# A nanobody against the strands of an Acinetobacter CdiI protein

The most distinctive residue of this site was a lysine in a loop between two strands, which the starting nanobody held by both backbone and side chain. It belonged to a CdiI immunity protein domain-containing protein from Acinetobacter, of which the sequence here may be a single domain.

Target: MGIAIIIYNKQDDIKSFYLGSFSAFFSQINGAKLENMPVFRDLIDNSNNENDFFIENIDLIKFIDEITQLLESYDSIYLSENLRLSLQDFLLFVNGKILDEYKLLIS

Starting nanobody: QVQLQESGGGLVQAGGSLRLSCAASGSDIGYNIVTWYRQAPGKQREWVATMLKSGYKLYASSVEGRFTLSRDNAKNTVYLQMNSLKPEDTAVYYCNLQEGNDEYWGQGTQVTVSS

The two are predicted to dock like this:
Amino acid sequence: MGIAIIIYNKQDDIKSFYLGSFSAFFSQINGAKLENMPVFRDLIDNSNNENDFFIENIDLIKFIDEITQLLESYDSIYLSENLRLSLQDFLLFVNGKILDEYKLLIS
Amino acid sequence: QVQLQESGGGLVQAGGSLRLSCAASGSDIGYNIVTWYRQAPGKQREWVATMLKSGYKLYASSVEGRFTLSRDNAKNTVYLQMNSLKPEDTAVYYCNLQEGNDEYWGQGTQVTVSS
């Protein structure tokens, strides 16, 4: 079962970014030591429910900051190339957007 | 190979209803993200509605309250029920299926709403 970032503005825009299979994603994230990353920690805390995994109303600004820190840290070695590319593509998509207009969920 | 077949388009008067279908083969819609887009002549393709793997449904504000997504996993089909249609809903409607990093598109079905 796969997991993705879904980001949308109800007026005109939706995009999804594939993060890999549920098990592969969480094995990579659990391998990284995610200090002071409350959004990632919340994802991990909810990872016991693979078939119904659904986290909405994610703080977009915090998540962008956490992804940026992760990609720049030594812990990025735990991320596959595909996951790094997807997270980078997400950061490129949000760059220059009026973030207050967007909602974010992960499912 | 994954294929999507849209159907259910046609000509309808304003205020009428249509039900679009997106039937998939080669992939299970119950494990993938299915999105409806539409494109009117001379305009950019615009998002309409998205069915998530969980069954959670997202709608663009222009259609919320009038359009409803549903799916039938046994028939491997996603439906878009379009009520209270307006001339502004006139477009070719496209079904998109995202399976991991891969996207698949149908050929589209024309919806024409006359006043």
């Amino acid at each position: 079962m796969g997991i993705a970032i879904i980001i949308y503005n109800k007026q005109d825009d939706i995009k999804s970014f594939y993060l890999g299979s549920f098990s592969a994603f969480f094995s990579q994230i659990n391998g990284a030591k995610l200090e002071n990353m409350p959004v990632f920690r919340d994802l991990i805390d909810n990872s016991n429910n693979e078939n119904d995994f659904f986290i909405e109303n994610i703080d977009l600004i915090k998540f962008i900051d956490e992804i940026t820190q992760l990609l720049e840290s030594y812990d990025s070695i735990y991320l596959s190339e595909n996951l790094r590319l997807s997270l980078q593509d997400f950061l490129l998509f949000v760059n220059g957007k009026i973030l207050d207009e967007y909602k974010l969920l992960i499912s | 190979q994954v294929q999507l077949q849209e159907s259910g388009g046609g000509l309808v008067q304003a205020g009428g209803s249509l039900r679009l279908s997106c039937a998939a083969s080669g992939s299970d819609i119950g494990y993938n993200i299915v999105t409806w887009y539409r494109q009117a002549p001379g305009k950019q393709r615009e998002w309409v509605a998205t069915m998530l793997k969980s069954g959670y449904k997202l709608y663009a504000s222009s259609v919320e309250g009038r359009f409803t997504l549903s799916r039938d996993n046994a028939k491997n089909t996603v439906y878009l029920q379009m009520n209270s249609l307006k001339p502004e809903d006139t477009a070719v409607y496209y079904c998109n299926l995202q399976e991991g990093n891969d996207e698949y598109w149908g050929q589209g079905t024309q919806v024409t709403v006359s006043s």

All structures and rankings were computed, so they describe how good an interface was predicted to be, with no experiment behind them. Residues are numbered sequentially along each chain, not by an antibody scheme.

That lysine, Lys10, formed hydrogen bonds with Ser61 and a salt bridge with Glu64, both in the binder's framework, while framework Trp47 lay against it and the target's Tyr8 and Ile14. CDR2 covered a hydrophobic patch made of the target's Ile6, Tyr8, Ile14, Phe54 and Leu105. CDR1 reached the target's Met1, and CDR3 its Ser16 and Tyr18. Each variant was built on the best design so far, the incumbent, and compared with it.

## The rim of the site

The first variant, with glutamate in place of Tyr31 in CDR1 and glutamine in place of Tyr59 in CDR2, ranked far lower than the start. Tyr31 had rested against the target's Met1, and Tyr59 had only grazed its Lys10. The variant could not be placed reliably on the target, so there were no new contacts to read, and neither substitution could be singled out.

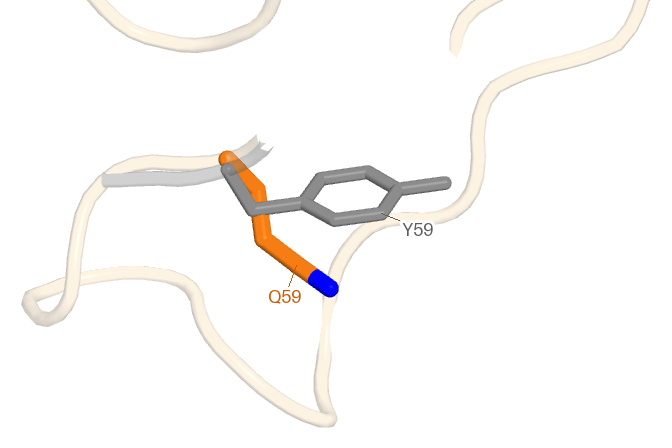
Glutamine in place of Tyr59, laid onto the earlier pose, with the old side chain gray and the new one orange; target residues, blue in other close-ups, were too distant to draw. Here and below, any dashes link polar atoms that lie close in one sampled model; the text counts only contacts that most of the models share.

Asparagine in place of Ser54 in CDR2, together with serine in place of Gly100 in CDR3, ranked higher and gave a new incumbent. The old residues had just brushed the target's Phe54 and Tyr18, respectively, and the new ones settled against those rings. A little extra side chain probably closed a gap at each site, though their separate shares of the gain were unknown.

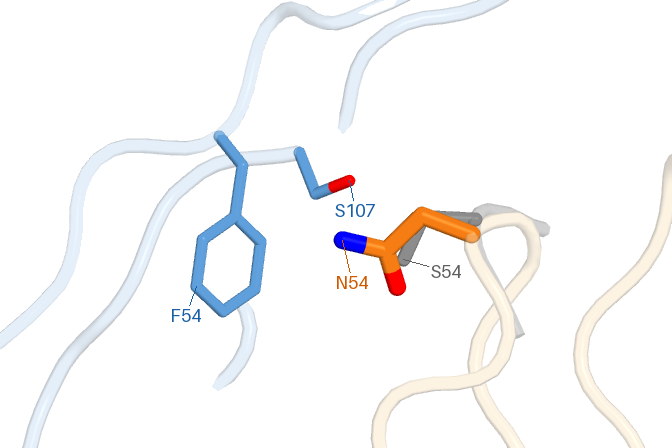
Asparagine in place of the binder's Ser54, with the target's Phe54 and Ser107.

## CDR2 and the hydrophobic patch

With glycine in place of Thr50 and proline in place of Leu52, both in CDR2, the design ranked far lower. Thr50 had lain against the target's Ile14, and Leu52 against its Ile6 and Leu105; now no dependable binding mode was predicted. Glycine removes a side chain and proline restricts the backbone, so either packing or the shape of CDR2 could have suffered.

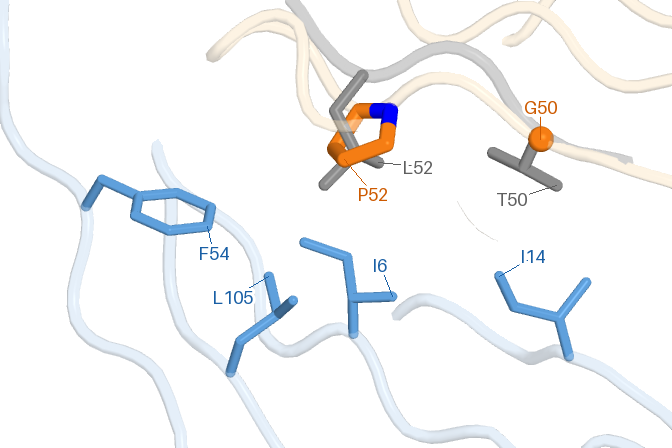
Glycine in place of Thr50 and proline in place of Leu52, laid onto the earlier pose, with the target's Ile6, Ile14, Phe54 and Leu105.

Glutamine in place of Leu52 and arginine in place of Tyr59 also ranked far below the incumbent. The docking was again uncertain. A polar amide would be a poor match for the target's Ile6 and Leu105, and arginine would bring positive charge near its Lys10, but either explanation was only an inference.

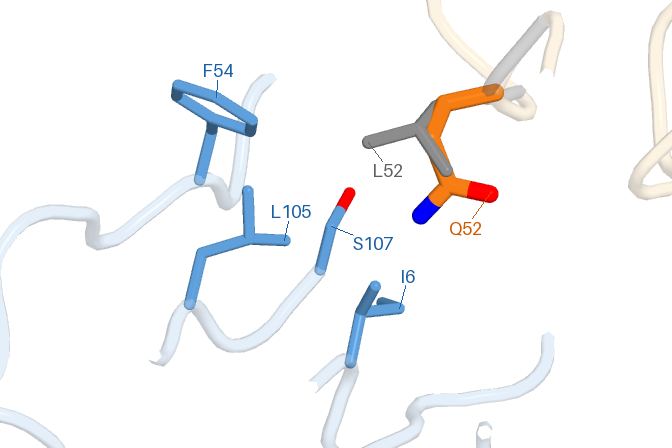
Glutamine in place of Leu52, laid onto the earlier pose, with the target's Ile6, Phe54, Leu105 and Ser107.

Next came phenylalanine in place of Tyr56 in CDR2 and leucine in place of Ser100 in CDR3, a pair that ranked far lower. Tyr56 had leaned on the target's Phe54 and Leu105 and hydrogen-bonded to its Glu56, while Ser100 had met its Tyr18. Both substitutions removed a hydroxyl and leucine added bulk, but without a trustworthy complex I could not tell which mattered.

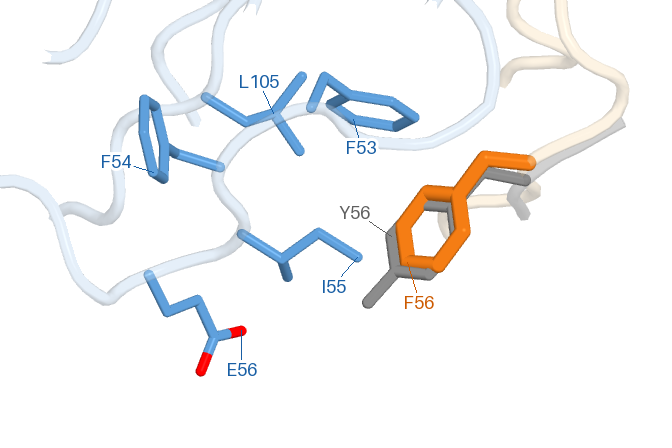
Phenylalanine in place of the binder's Tyr56, with the target's Phe53, Phe54, Ile55, Glu56 and Leu105.

## The target's N-terminus and the flanks of the patch

Lysine in place of Tyr31, on its own, ranked lower. The lysine found no lasting partner where the tyrosine had touched the target's Met1, and a new contact between the binder's Trp47 and the target's Asp12 did not make up the difference. This CDR1 position seemed to suit a neutral ring better than a flexible, charged chain.

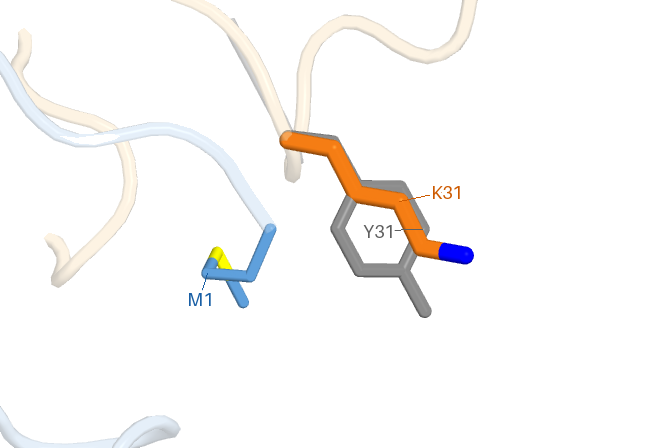
Lysine in place of Tyr31, with the target's Met1.

Isoleucine in place of Tyr56 was enough by itself to rank the design far lower. The ring that had covered the target's Phe54 and Leu105 was gone, as was the hydroxyl available to its Glu56, and the nanobody had no well-defined placement. Hydrophobicity alone was apparently insufficient at a position beside a carboxylate.

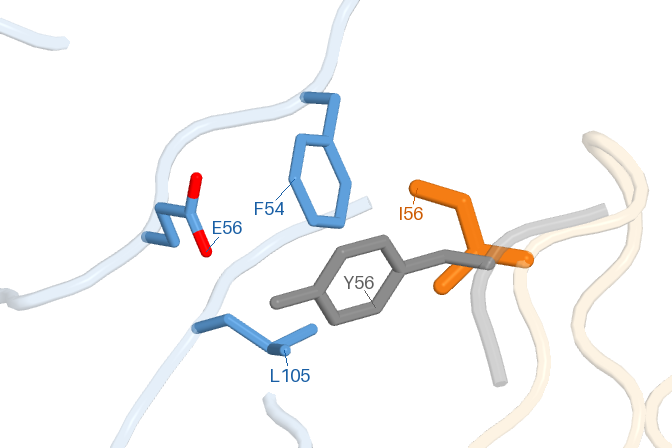
Isoleucine in place of the binder's Tyr56, with the target's Phe54, Glu56 and Leu105.

A CDR2 variant carrying glutamate in place of Asn54 and tyrosine in place of Leu58 ranked far lower too. Asn54 had sat against the target's Phe54 and Leu58 against its Tyr8, and no convincing arrangement replaced theirs. A charge beside the phenyl ring might have been costly, or tyrosine too large for the leucine's space.

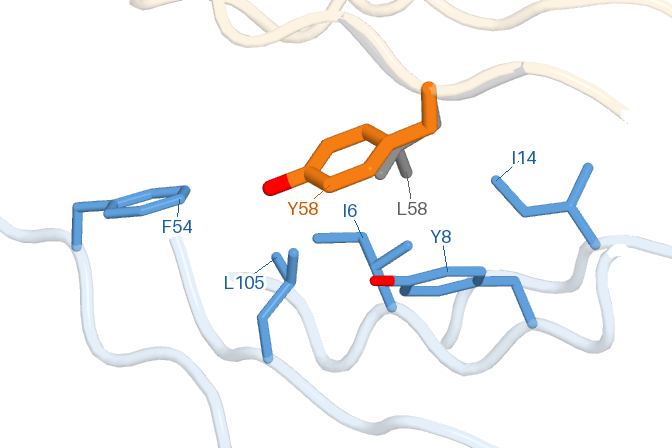
Tyrosine in place of Leu58, laid onto the earlier pose, with the target's Ile6, Tyr8, Ile14, Phe54 and Leu105.

When valine in place of Ile33 in CDR1 accompanied phenylalanine in place of Tyr56, the result ranked far lower. Ile33 had only skimmed the target's Ile6 and Ser16, which made the loss of Tyr56's hydrogen bond to the target's Glu56 the more tempting explanation. The complex was too uncertain to confirm that, and phenylalanine was never tested alone.

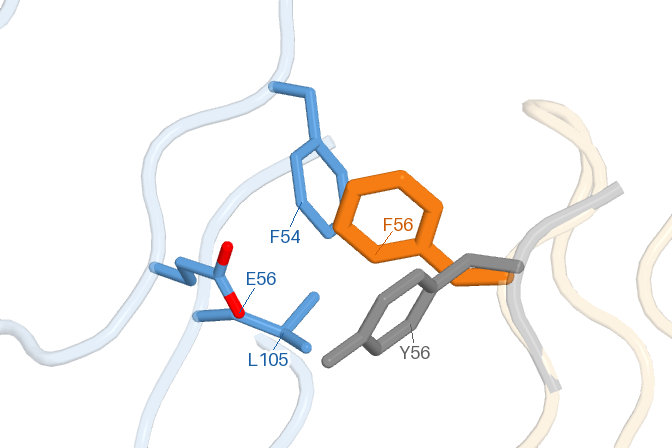
Phenylalanine in place of the binder's Tyr56, laid onto the earlier pose, with the target's Phe54, Glu56 and Leu105.

Aspartate in place of Tyr31, paired with tryptophan in place of Ser100, left the design ranked far lower. The old residues had touched the target's Met1 and Tyr18, respectively, and the new ones could not be located with confidence. Position 31 had again traded its ring for a charge, and an indole may have overfilled the space that serine occupied.

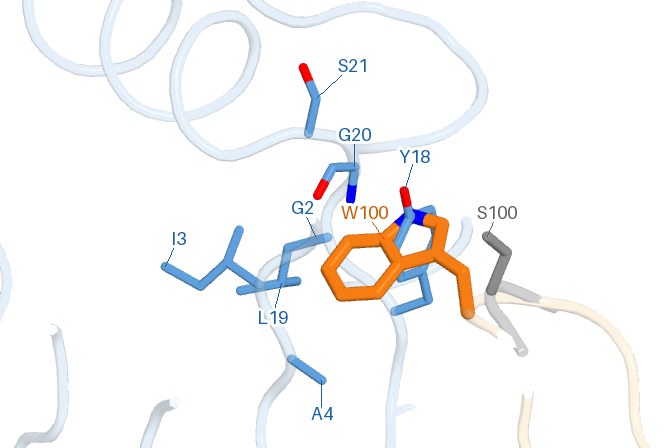
Tryptophan in place of Ser100, laid onto the earlier pose, with target residues including Ile3, Ala4, Tyr18 and Leu19.

The single substitution of tryptophan in place of Ile33 ranked lower. Where isoleucine had lightly touched the target's Ile6 and Ser16, the indole pressed against its Ala4 and Ile6. That looked like improved packing, so the contacts did not explain the result.

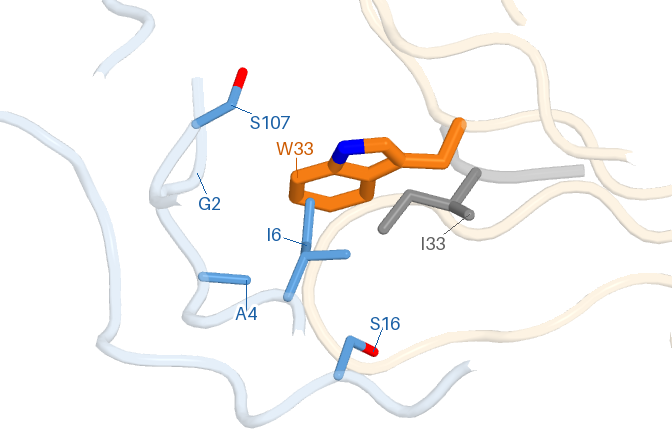
Tryptophan in place of Ile33, with the target's Gly2, Ala4, Ile6, Ser16 and Ser107.

Combining isoleucine in place of Tyr56 with arginine in place of Tyr59 ranked far lower. The nanobody shifted on the target, and neither new residue kept a stable contact. Tyr56's interactions with the target's Phe54, Glu56 and Leu105 disappeared, and the binder's Asn54 came away from that same Phe54. Isoleucine had already done severe damage alone, so the arginine need not have contributed.

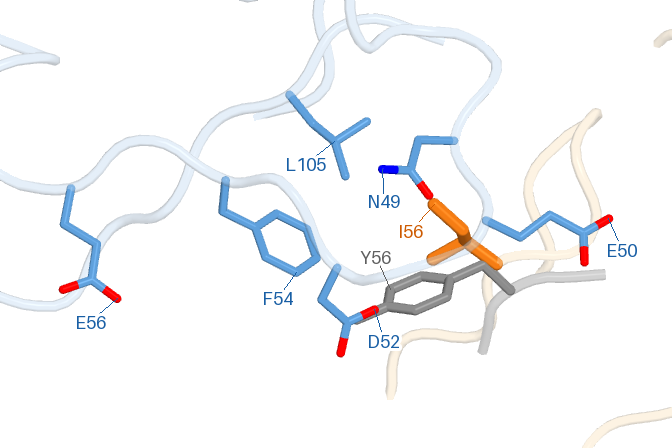
Isoleucine in place of the binder's Tyr56, with target residues including Asp52, Phe54, Glu56 and Leu105.

## CDR3 and the target's Tyr18

Tyrosine in place of Asn101 in CDR3 ranked higher, and it joined Asn54 and Ser100 in the incumbent. Asparagine had contacted the target's Tyr18; tyrosine kept that contact and also reached Asn82 in a target helix. The longer aromatic side chain probably helped by spanning strand and helix.

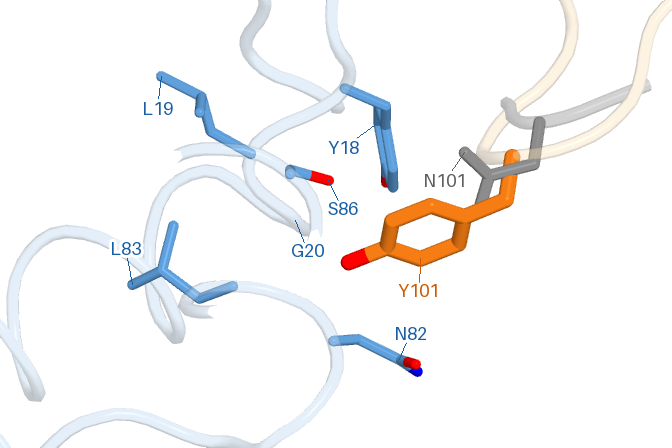
Tyrosine in place of Asn101, with the target's Tyr18, Leu19, Gly20, Asn82, Leu83 and Ser86.

## Across the strands, from the target's Phe54 to its Ser16

With isoleucine in place of Asp28 in CDR1 and threonine in place of Tyr56, the variant ranked higher, and both substitutions were carried forward. Position 28 had no persistent contact before or after. Thr56 stayed against the target's Phe54 but lacked tyrosine's hydrogen bond to its Glu56, and the binder's Tyr31 parted from the target's Met1.

These contacts did not account for the gain, and neither substitution could take the credit alone. They did show that the hydrogen bond and the Met1 contact were dispensable in this background. Threonine shares a hydroxyl with tyrosine that isoleucine and phenylalanine lack, so some polarity may have been what position 56 needed.

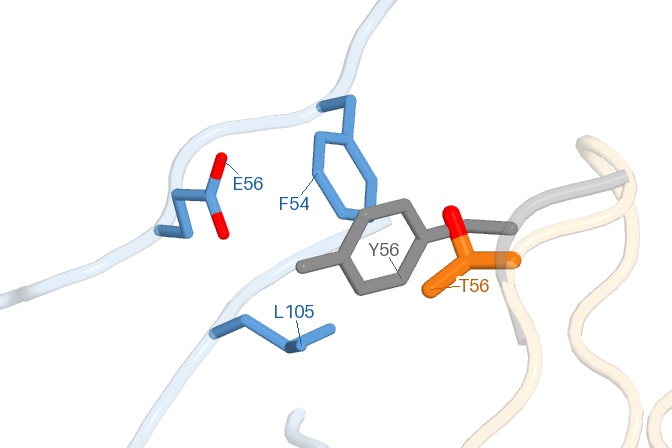
Threonine in place of the binder's Tyr56, with the target's Phe54, Glu56 and Leu105.

Isoleucine in place of Lys53 and phenylalanine in place of Leu58, both in CDR2, ranked far lower than this new incumbent. Lys53's hydrogen bond to the backbone of the target's Gly2 was lost, with nothing replacing it. Phe58 kept leucine's contact with the target's Tyr8 and spread onto its Ile14, Phe54 and Leu105. Meanwhile the binder's Ile33, Leu52 and Asn54 lost their respective holds on the target's Ile6, Leu105 and Phe54. The ring may have displaced its neighbours, although losing the lysine could also have loosened them.

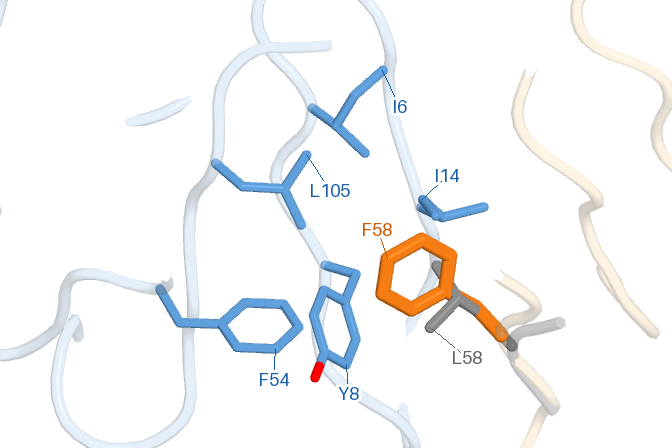
Phenylalanine in place of Leu58, with the target's Ile6, Tyr8, Ile14, Phe54 and Leu105.

A variant with asparagine in place of Thr50 in CDR2 and glutamate in place of Gln98 in CDR3 ranked far lower. Thr50 had rested on the target's Ile14, while Gln98, initially hydrogen-bonded to the target's Ser16, by now only grazed it. No reliable complex emerged. Losing threonine's methyl group or bringing an unpaired charge to the interface were both plausible causes.

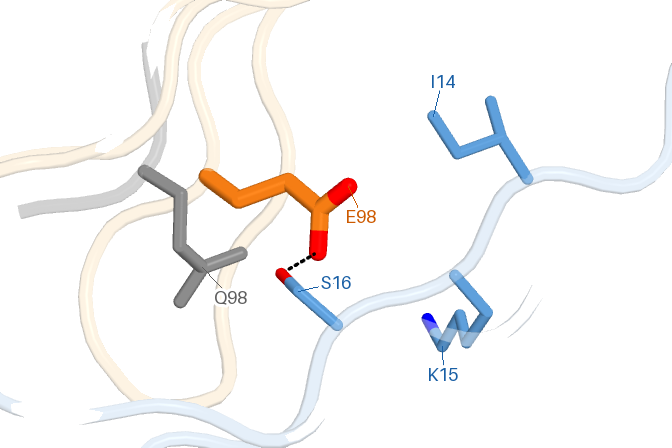
Glutamate in place of Gln98, with the target's Ile14, Lys15 and Ser16.

## The whole interface

The best design carried isoleucine in place of Asp28, asparagine in place of Ser54, threonine in place of Tyr56, serine in place of Gly100 and tyrosine in place of Asn101. It ranked far higher than the start, and its interface was predicted with confidence.

Final nanobody: QVQLQESGGGLVQAGGSLRLSCAASGSIIGYNIVTWYRQAPGKQREWVATMLKNGTKLYASSVEGRFTLSRDNAKNTVYLQMNSLKPEDTAVYYCNLQESYDEYWGQGTQVTVSS

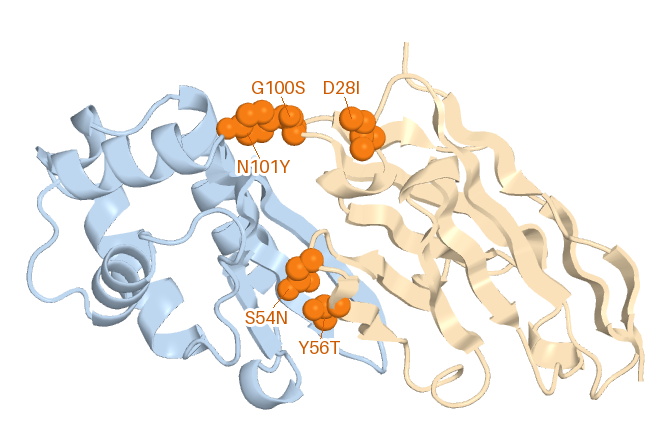
The final complex, with the target pale blue, the binder pale orange and the side chains that differ from the start as orange spheres.

The predictions favored a binder that kept its centre and adjusted its edges. Framework Trp47, Ser61 and Glu64 supplied an aromatic surface, backbone hydrogen bonding and a negative charge around the target's Lys10, although none was varied. The target's hydrophobic strands were best met by modestly sized binder side chains: Ile33 on Ile6, Thr50 on Ile14, Leu52 on Ile6 and Leu105, and Leu58 on Tyr8. Beside them, the binder's Lys53 bonded to the backbone of the target's Gly2.

At the edges, the favored design set small polar residues against the target's rings, with Asn54 and Thr56 on its Phe54 and Ser100 on its Tyr18. The only gain traced to a single substitution came from tyrosine at binder position 101, reaching from the target's Tyr18 to its Asn82.

The predictions most clearly disfavored lysine at binder position 31, tryptophan at 33 and isoleucine at 56. Less certainly, because the substitutions came in pairs, they argued against replacing Thr50, Leu52 or Tyr59, and against acids at 31, phenylalanine at 56, aromatic rings at 58 and bulky residues at 100.